# Fitting a minibinder to bovine angiogenin-2

How should a small helical protein meet a surface that mixes positive charge with exposed hydrophobic groups? This site on bovine angiogenin-2, a member of the ribonuclease A family, sets arginines beside aromatic rings and prolines, across several strands and a loop. Any polar group the binder covers there gives up water and needs a new partner.

The target sequence: QNDAYRGFLRKHYDPSPTGHDDRYCNTMMERRNMTRPCKDTNTFIHGNSDDIRAVCDDRNGEPYRNGLRRSRSPFQVTTCRHRGGSPRPPCRYRAFRANRVIVIRCRDGFPIHLEENFIPPRP

The starting 68-residue binder: MFTKEDAFNILYAFMIGELSEEEAREYFEDNKEQVRKYYEEIKNYLENGGFEKEDAERALRVVEEAIQ

Backbone model:
């Protein structure tokens, strides 16, 4: 068991969310210790963690840029975006729900990093 | 090469406020040929991706204006 995977789950995994609104984000960002300082953007992946792990192999993943892996199937996610203002608590977030593929980095078959946004570099 | 996945990622970044409308438009204008090619897949992504209706509508308008 590795600490990077545990950190991934703490930051990015909530199997059974009770909501998908701004209050969910405010609560979860605080509960998961991402508010000192207020992390700007964080995505929570919902559902079964075994499906997330499967992205690290061919069951649900494929190679992506920069040594990352992209999921074949979409996941329900909630992205929490800091509203701005103070970078310190209380942190206020806006929630964005989506059903989208995820891009992760894996080590030894376990997710260790979630790529929040992977857009091409500006020319 | 600009891919459909690049377009999806730019649209999400725009919808969550990571990219401004102007920044997103520039990406699409710079890659008009590819964006036109992916247009139906882009519409499907925005309509069926679980996004708030207003966010998806804003995003689609940016795409459509950029590739006119």
């Amino acid at each position: 068991q590795n600490d990077a995977y545990r950190g991934f789950l703490r930051k990015h995994y909530d199997p059974s969310p009770t909501g998908h609104d701004d209050r969910y984000c405010n609560t979860m960002m605080e509960r998961r210790n991402m508010t000192r300082p207020c992390k700007d953007t964080n995505t929570f992946i919902h559902g079964n963690s075994d499906d997330i792990r499967a992205v690290c192999d061919d069951r649900n993943g494929e190679p992506y840029r920069n040594g990352l892996r992209r999921s074949r199937s979409p996941f329900q996610v909630t992205t929490c975006r800091h509203r701005g203002g103070s970078p310190r608590p209380p942190c206020r977030y806006r929630a964005f729900r989506a059903n989208r593929v995820i891009v992760i980095r894996c080590r030894d078959g376990f997710p260790i990093h979630l790529e929040e946004n992977f857009i091409p570099p500006r020319p | 090469m600009f891919t459909k996945e690049d377009a999806f990622n730019i649209l999400y970044a725009f919808m969550i406020g990571e990219l401004s409308e102007e920044e997103a438009r520039e990406y699409f204008e710079d890659n008009k040929e590819q964006v036109r090619k992916y247009y139906e897949e882009i519409k499907n992504y925005l309509e069926n991706g679980g996004f708030e209706k207003e966010d998806a509508e804003r995003a689609l308008r940016v795409v459509e204006e950029a590739i006119q």

Every structure here, and every verdict on binding, is computed rather than measured. Each variant is made from, and compared with, the best design so far, called the parent. Replacements are always in the binder, and target residues are labelled as such.

## 1. What does L11→A + E18→Q do?

L11, in helix 1, has no steady target contact. Loop residue E18 forms a salt bridge with target R81 but sits near the like-charged target D40.

Result: The variant outperforms the start in silico and becomes the parent. A11 stays out of contact, while Q18 hydrogen-bonds to the backbone of target E116. Relief of charge repulsion may help, though this variant cannot separate the two replacements.

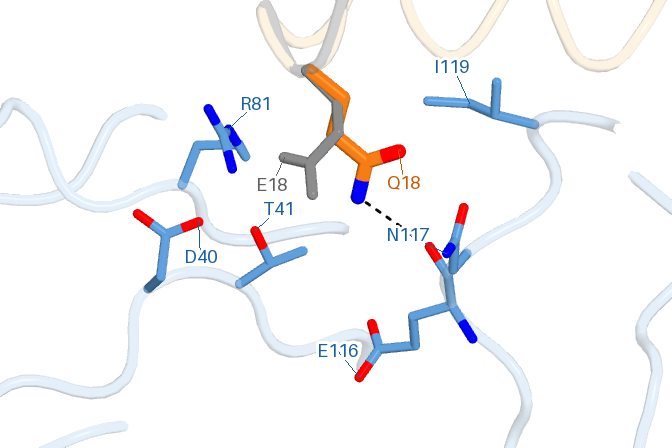
E18→Q, with the old side chain gray, the new one orange, and target residues including D40, R81 and E116 blue. These views use one predicted model apiece and draw its polar contacts as dashes; the text goes by what most predictions agree on, which may be fewer bonds.

## 2. How does Y45→E fare?

Y45, in helix 2, only grazes target R100.

Result: It underperforms the parent in silico. E45 just brushes target N99, and although contacts appear elsewhere, binder D6 loses a salt bridge to target R65. Trading a ring for an unpaired charge may be the cost.

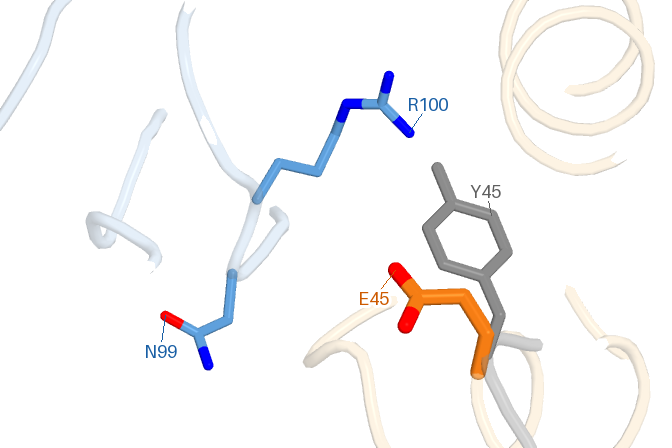
Y45→E beside target N99 and R100.

## 3. What happens with N31→Y?

N31, also in helix 2, has no lasting partner on the target.

Result: In silico, the variant underperforms. Y31 rests against target P120 and P123 and hydrogen-bonds to the backbone of target P121. Binder E5 and D6 lose salt bridges, however, suggesting that the ring shifts helix 1.

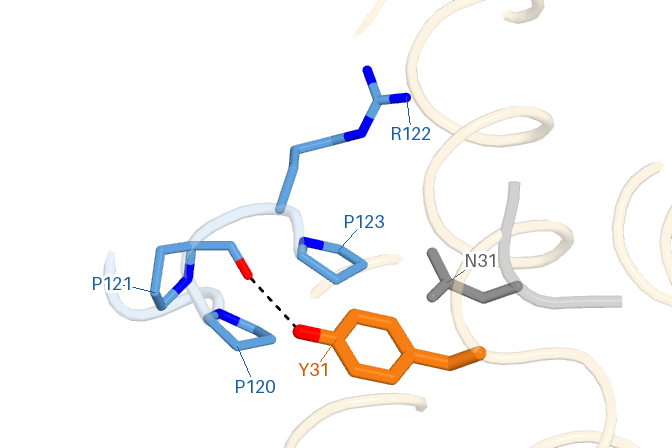
N31→Y with target residues P120 through P123.

## 4. Does E41→D matter?

This shortens an acidic side chain in helix 2 that makes no steady target contact.

Result: The shorter acid underperforms in silico. D41 is also away from the target, so contacts do not explain this. Aspartate's lower helix propensity might.

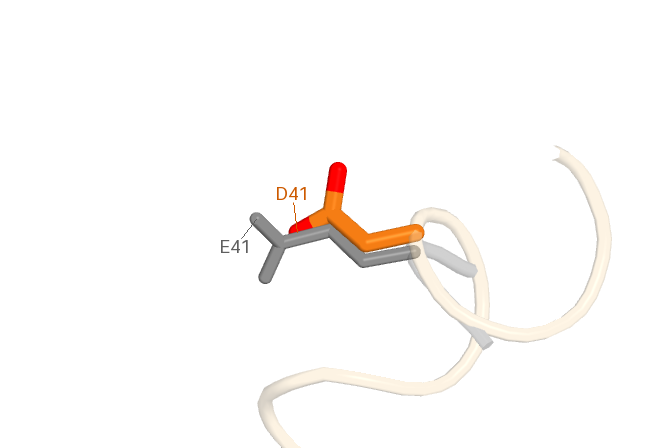
E41→D, with no target residue near enough to draw.

## 5. What about Q18→D?

The parent's neutral Q18 hydrogen-bonds to the backbone of target E116.

Result: Aspartate underperforms glutamine in silico. D18 forms a salt bridge with target R81 but brings negative charge near target D40, and binder I16 loses its backbone hydrogen bond to that arginine. These costs probably outweigh the bridge.

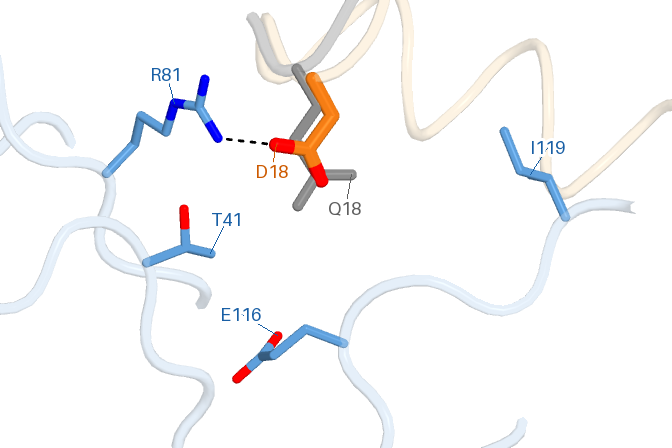
Q18→D among target R81, E116 and I119.

## 6. What does Y27→M change?

Y27, in helix 2, lies against target I119 and R122 and hydrogen-bonds to the backbone of target P120.

Result: Methionine outperforms tyrosine in silico and is carried forward. Of those contacts, M27 keeps only the packing against target R122, so they offer no clear explanation. A flexible side chain may let the surrounding interface settle more comfortably.

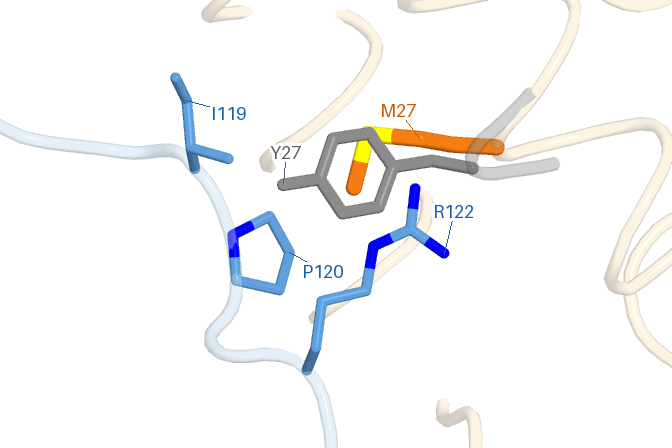
Y27→M next to target I119, P120 and R122.

## 7. How does D30→E compare?

D30, in helix 2, forms a salt bridge with target R122.

Result: The two designs are about level in silico, and the parent stays. E30 makes the same bridge, which suggests that either length can reach the arginine.

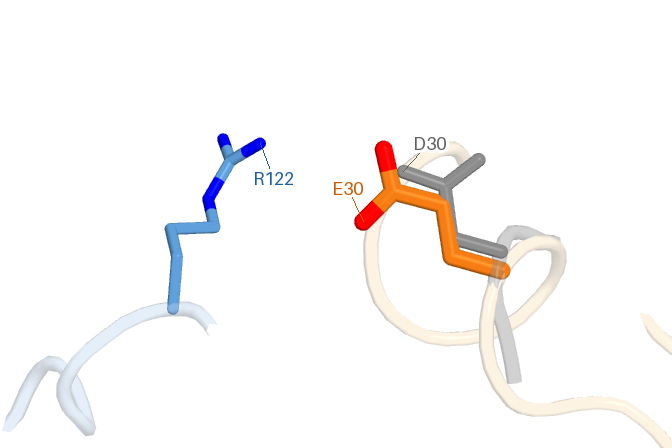
D30→E with target R122.

## 8. What does N31→Y do in this parent?

With methionine now at position 27, N31 still lacks a steady target contact.

Result: The variant underperforms by a wide margin in silico. Y31 again reaches target P121 and P123, while binder Y12 and I16 both lose their packing against target F118. The gain at the edge seems to come at the expense of the centre.

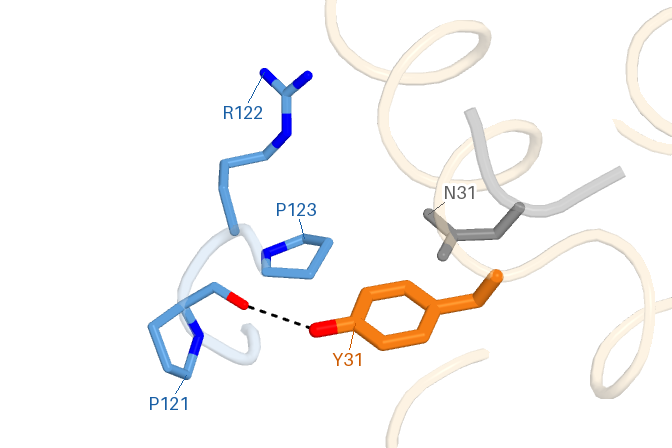
N31→Y beside target P121, R122 and P123.

## 9. What follows from E52→Q?

Loop residue E52 lies against target R97 and forms a salt bridge with it.

Result: This variant slightly outperforms in silico and becomes the parent. Q52 only skims target A95, F96 and R97, while binder A13 gains contact with target F118. The salt bridge appears dispensable, perhaps because water competes well for exposed charges.

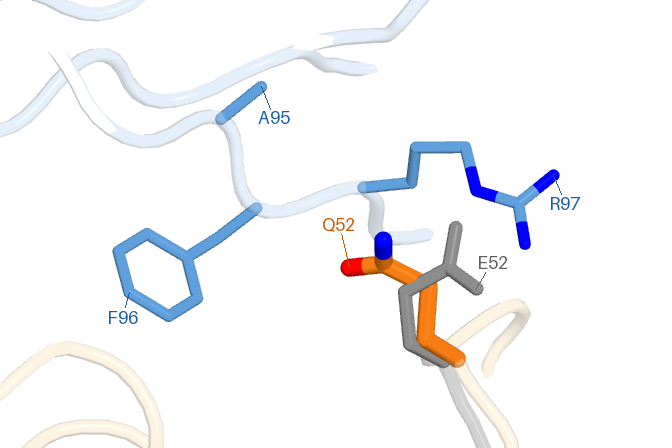
E52→Q near target A95, F96 and R97.

## 10. How does M27→Y + D30→E fare?

In this parent, M27 lightly touches target I119 and P120, and D30 has no steady partner.

Result: The pair underperforms in silico. Y27 packs against target I119 and R122, and both new residues make polar contacts with that arginine. Binder A13 loses contact with target F118, which may matter, but neither replacement can be singled out from this variant.

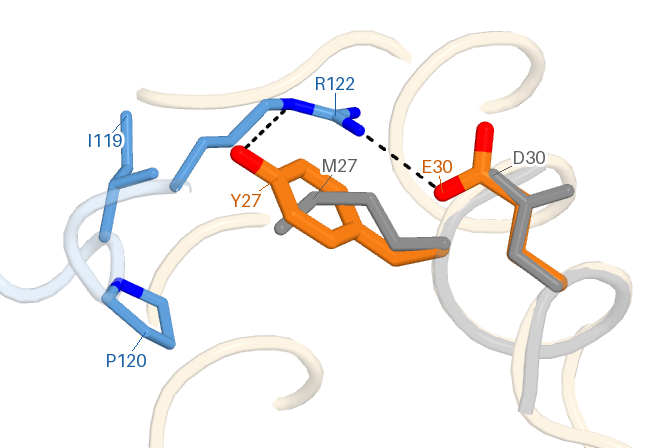
M27→Y + D30→E with target I119, P120 and R122.

## 11. What does M27→Y do alone?

Only M27, with its light contacts to target I119 and P120, changes here.

Result: Tyrosine greatly underperforms in silico, so it probably hurt the previous variant too. Y27 contacts target I119, P120 and R122, but binder N9 loses its hydrogen bond to target R100, and binder Y12 comes away from target A98 and F118. The ring plausibly unseats helix 1.

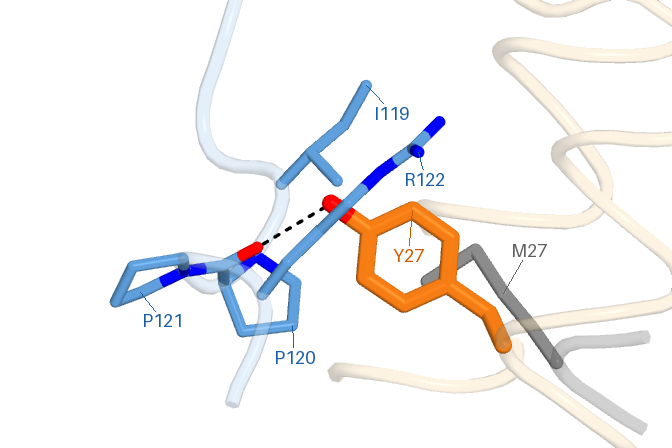
M27→Y alongside target residues I119 through R122.

## 12. What happens with I16→F?

I16, in helix 1, nestles against target F96 and F118, and its backbone hydrogen-bonds to target R81.

Result: In silico, the variant underperforms severely. No reliable bound arrangement is predicted, so its contacts are unknown. The ring may be too bulky for this spot.

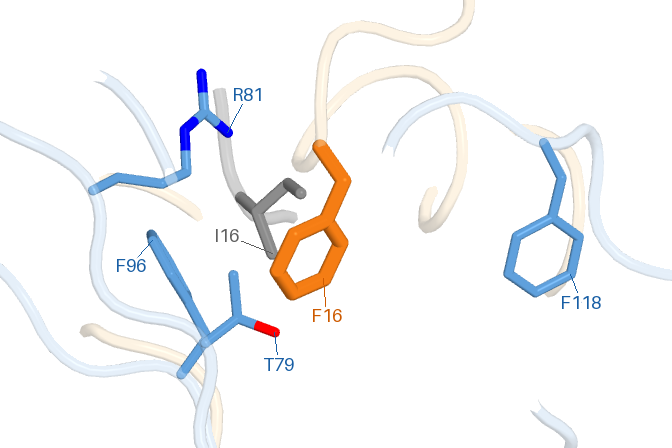
I16→F among target T79, R81, F96 and F118.

## 13. What about G49→H?

Loop residue G49 makes a backbone-to-backbone hydrogen bond with target N99.

Result: Histidine underperforms glycine in silico. H49 keeps that bond and adds another to the same backbone. The likely cost lies elsewhere: binder Y12, A13 and Y45 lose contacts with target A98, F118 and R100, respectively.

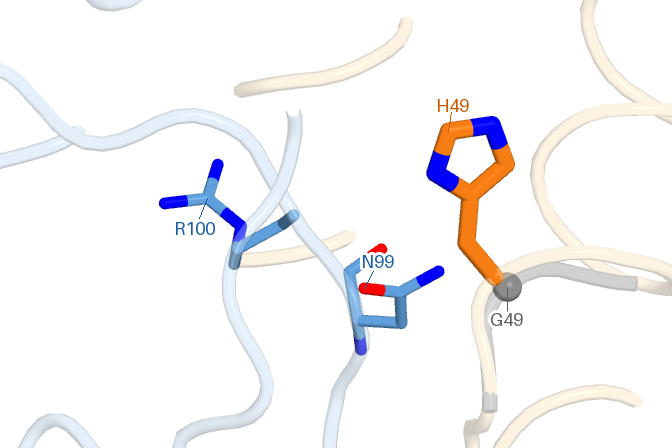
G49→H beside target N99 and R100.

## 14. What does Y12→F change?

Y12, in helix 1, hydrogen-bonds to target T79 and presses against target A98, R100 and F118.

Result: The variant roughly matches the parent in silico and is not kept. F12 loses the hydrogen bond but retains the packing, suggesting that the ring matters more than the hydroxyl.

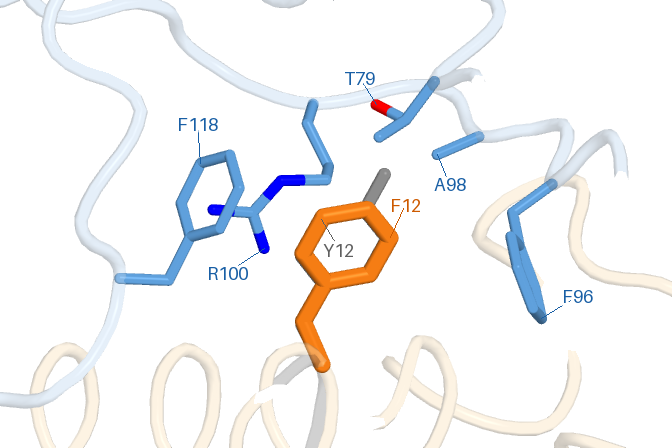
Y12→F with target T79, A98, R100 and F118.

## 15. How does G49→N compare?

G49 has no side chain and meets target N99 through its backbone.

Result: Little changes in silico, so the parent stays. N49 preserves the backbone bond and adds packing and hydrogen bonding with target N99. Binder Y12 and A13 lose the same contacts as with histidine, but Y45 keeps its bond to target R100, which may explain the difference.

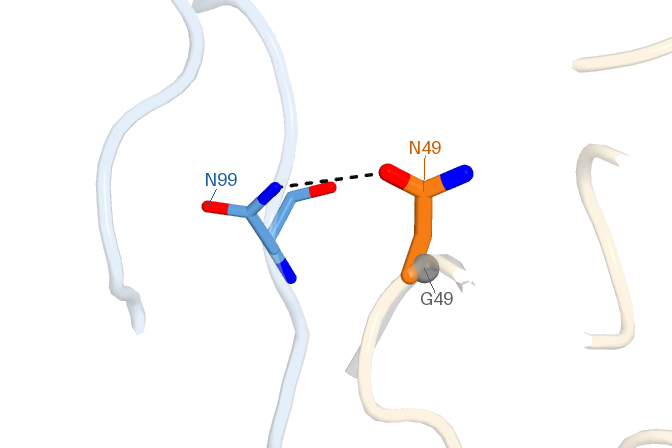
G49→N next to target N99.

## 16. What does Q18→E do?

Q18 now hydrogen-bonds to the backbones of target E116 and F118 and leans on target I119.

Result: Glutamate underperforms heavily in silico. E18 trades those contacts for a salt bridge with target R81, again near target D40, and binder Y12 and A13 lose their packing against target F118. This isolates position 18 and supports the idea that a neutral hydrogen-bond donor suits it better than an acid.

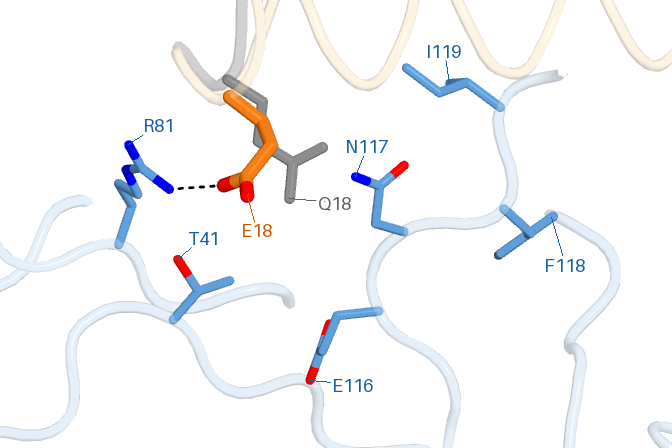
Q18→E among target R81, E116, F118 and I119.

## 17. How does I16→L fare?

I16 sits against target F96 and F118. Leucine has the same atoms but branches one carbon farther out.

Result: The variant strongly underperforms in silico, with no dependable model of the complex. Since leucine and phenylalanine both fare badly, shape probably matters here beyond size or hydrophobicity.

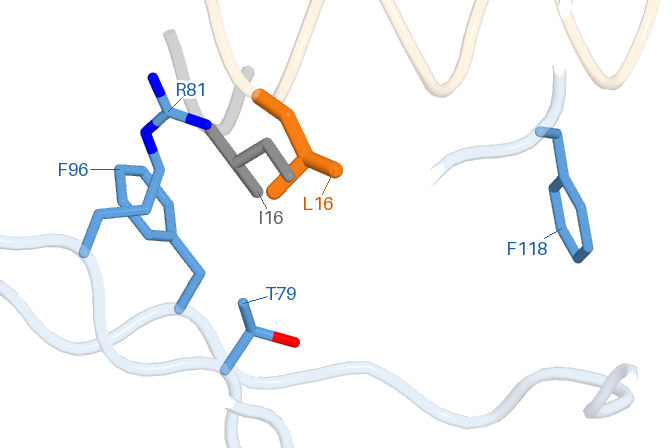
I16→L with target T79, R81, F96 and F118.

## What this target wants

The best design is variant 9, carrying L11→A + E18→Q + Y27→M + E52→Q. It far outperforms the start in silico, and its interface is confidently predicted. The contribution of L11→A alone remains unknown.

Its sequence: MFTKEDAFNIAYAFMIGQLSEEEAREMFEDNKEQVRKYYEEIKNYLENGGFQKEDAERALRVVEEAIQ

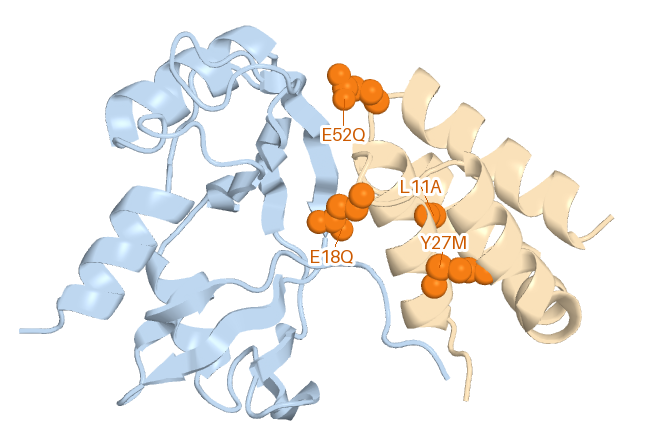
The whole complex, with the target pale blue, the binder pale orange, and side chains that differ from the start as orange spheres.

The predictions favor an interface built on helix 1 and the loop after it. That means an aromatic ring at binder position 12 against target A98, R100 and F118, isoleucine at 16 against target F96 and F118, and glutamine at 18 bonding to the target backbone. Binder I10 and L19 cover target P120 and I119, though neither is varied here.

Around this core, they favor methionine over tyrosine at binder position 27, glycine or asparagine at 49 for the backbone bond to target N99, and, slightly, glutamine over glutamate at 52.

They disfavor acids at 18, leucine or phenylalanine at 16, tyrosine at 31, aspartate at 41, glutamate at 45 and histidine at 49. Despite the target's many arginines, an extra salt bridge or edge contact does not reliably improve predicted binding, especially when helix 1 loses contacts in exchange.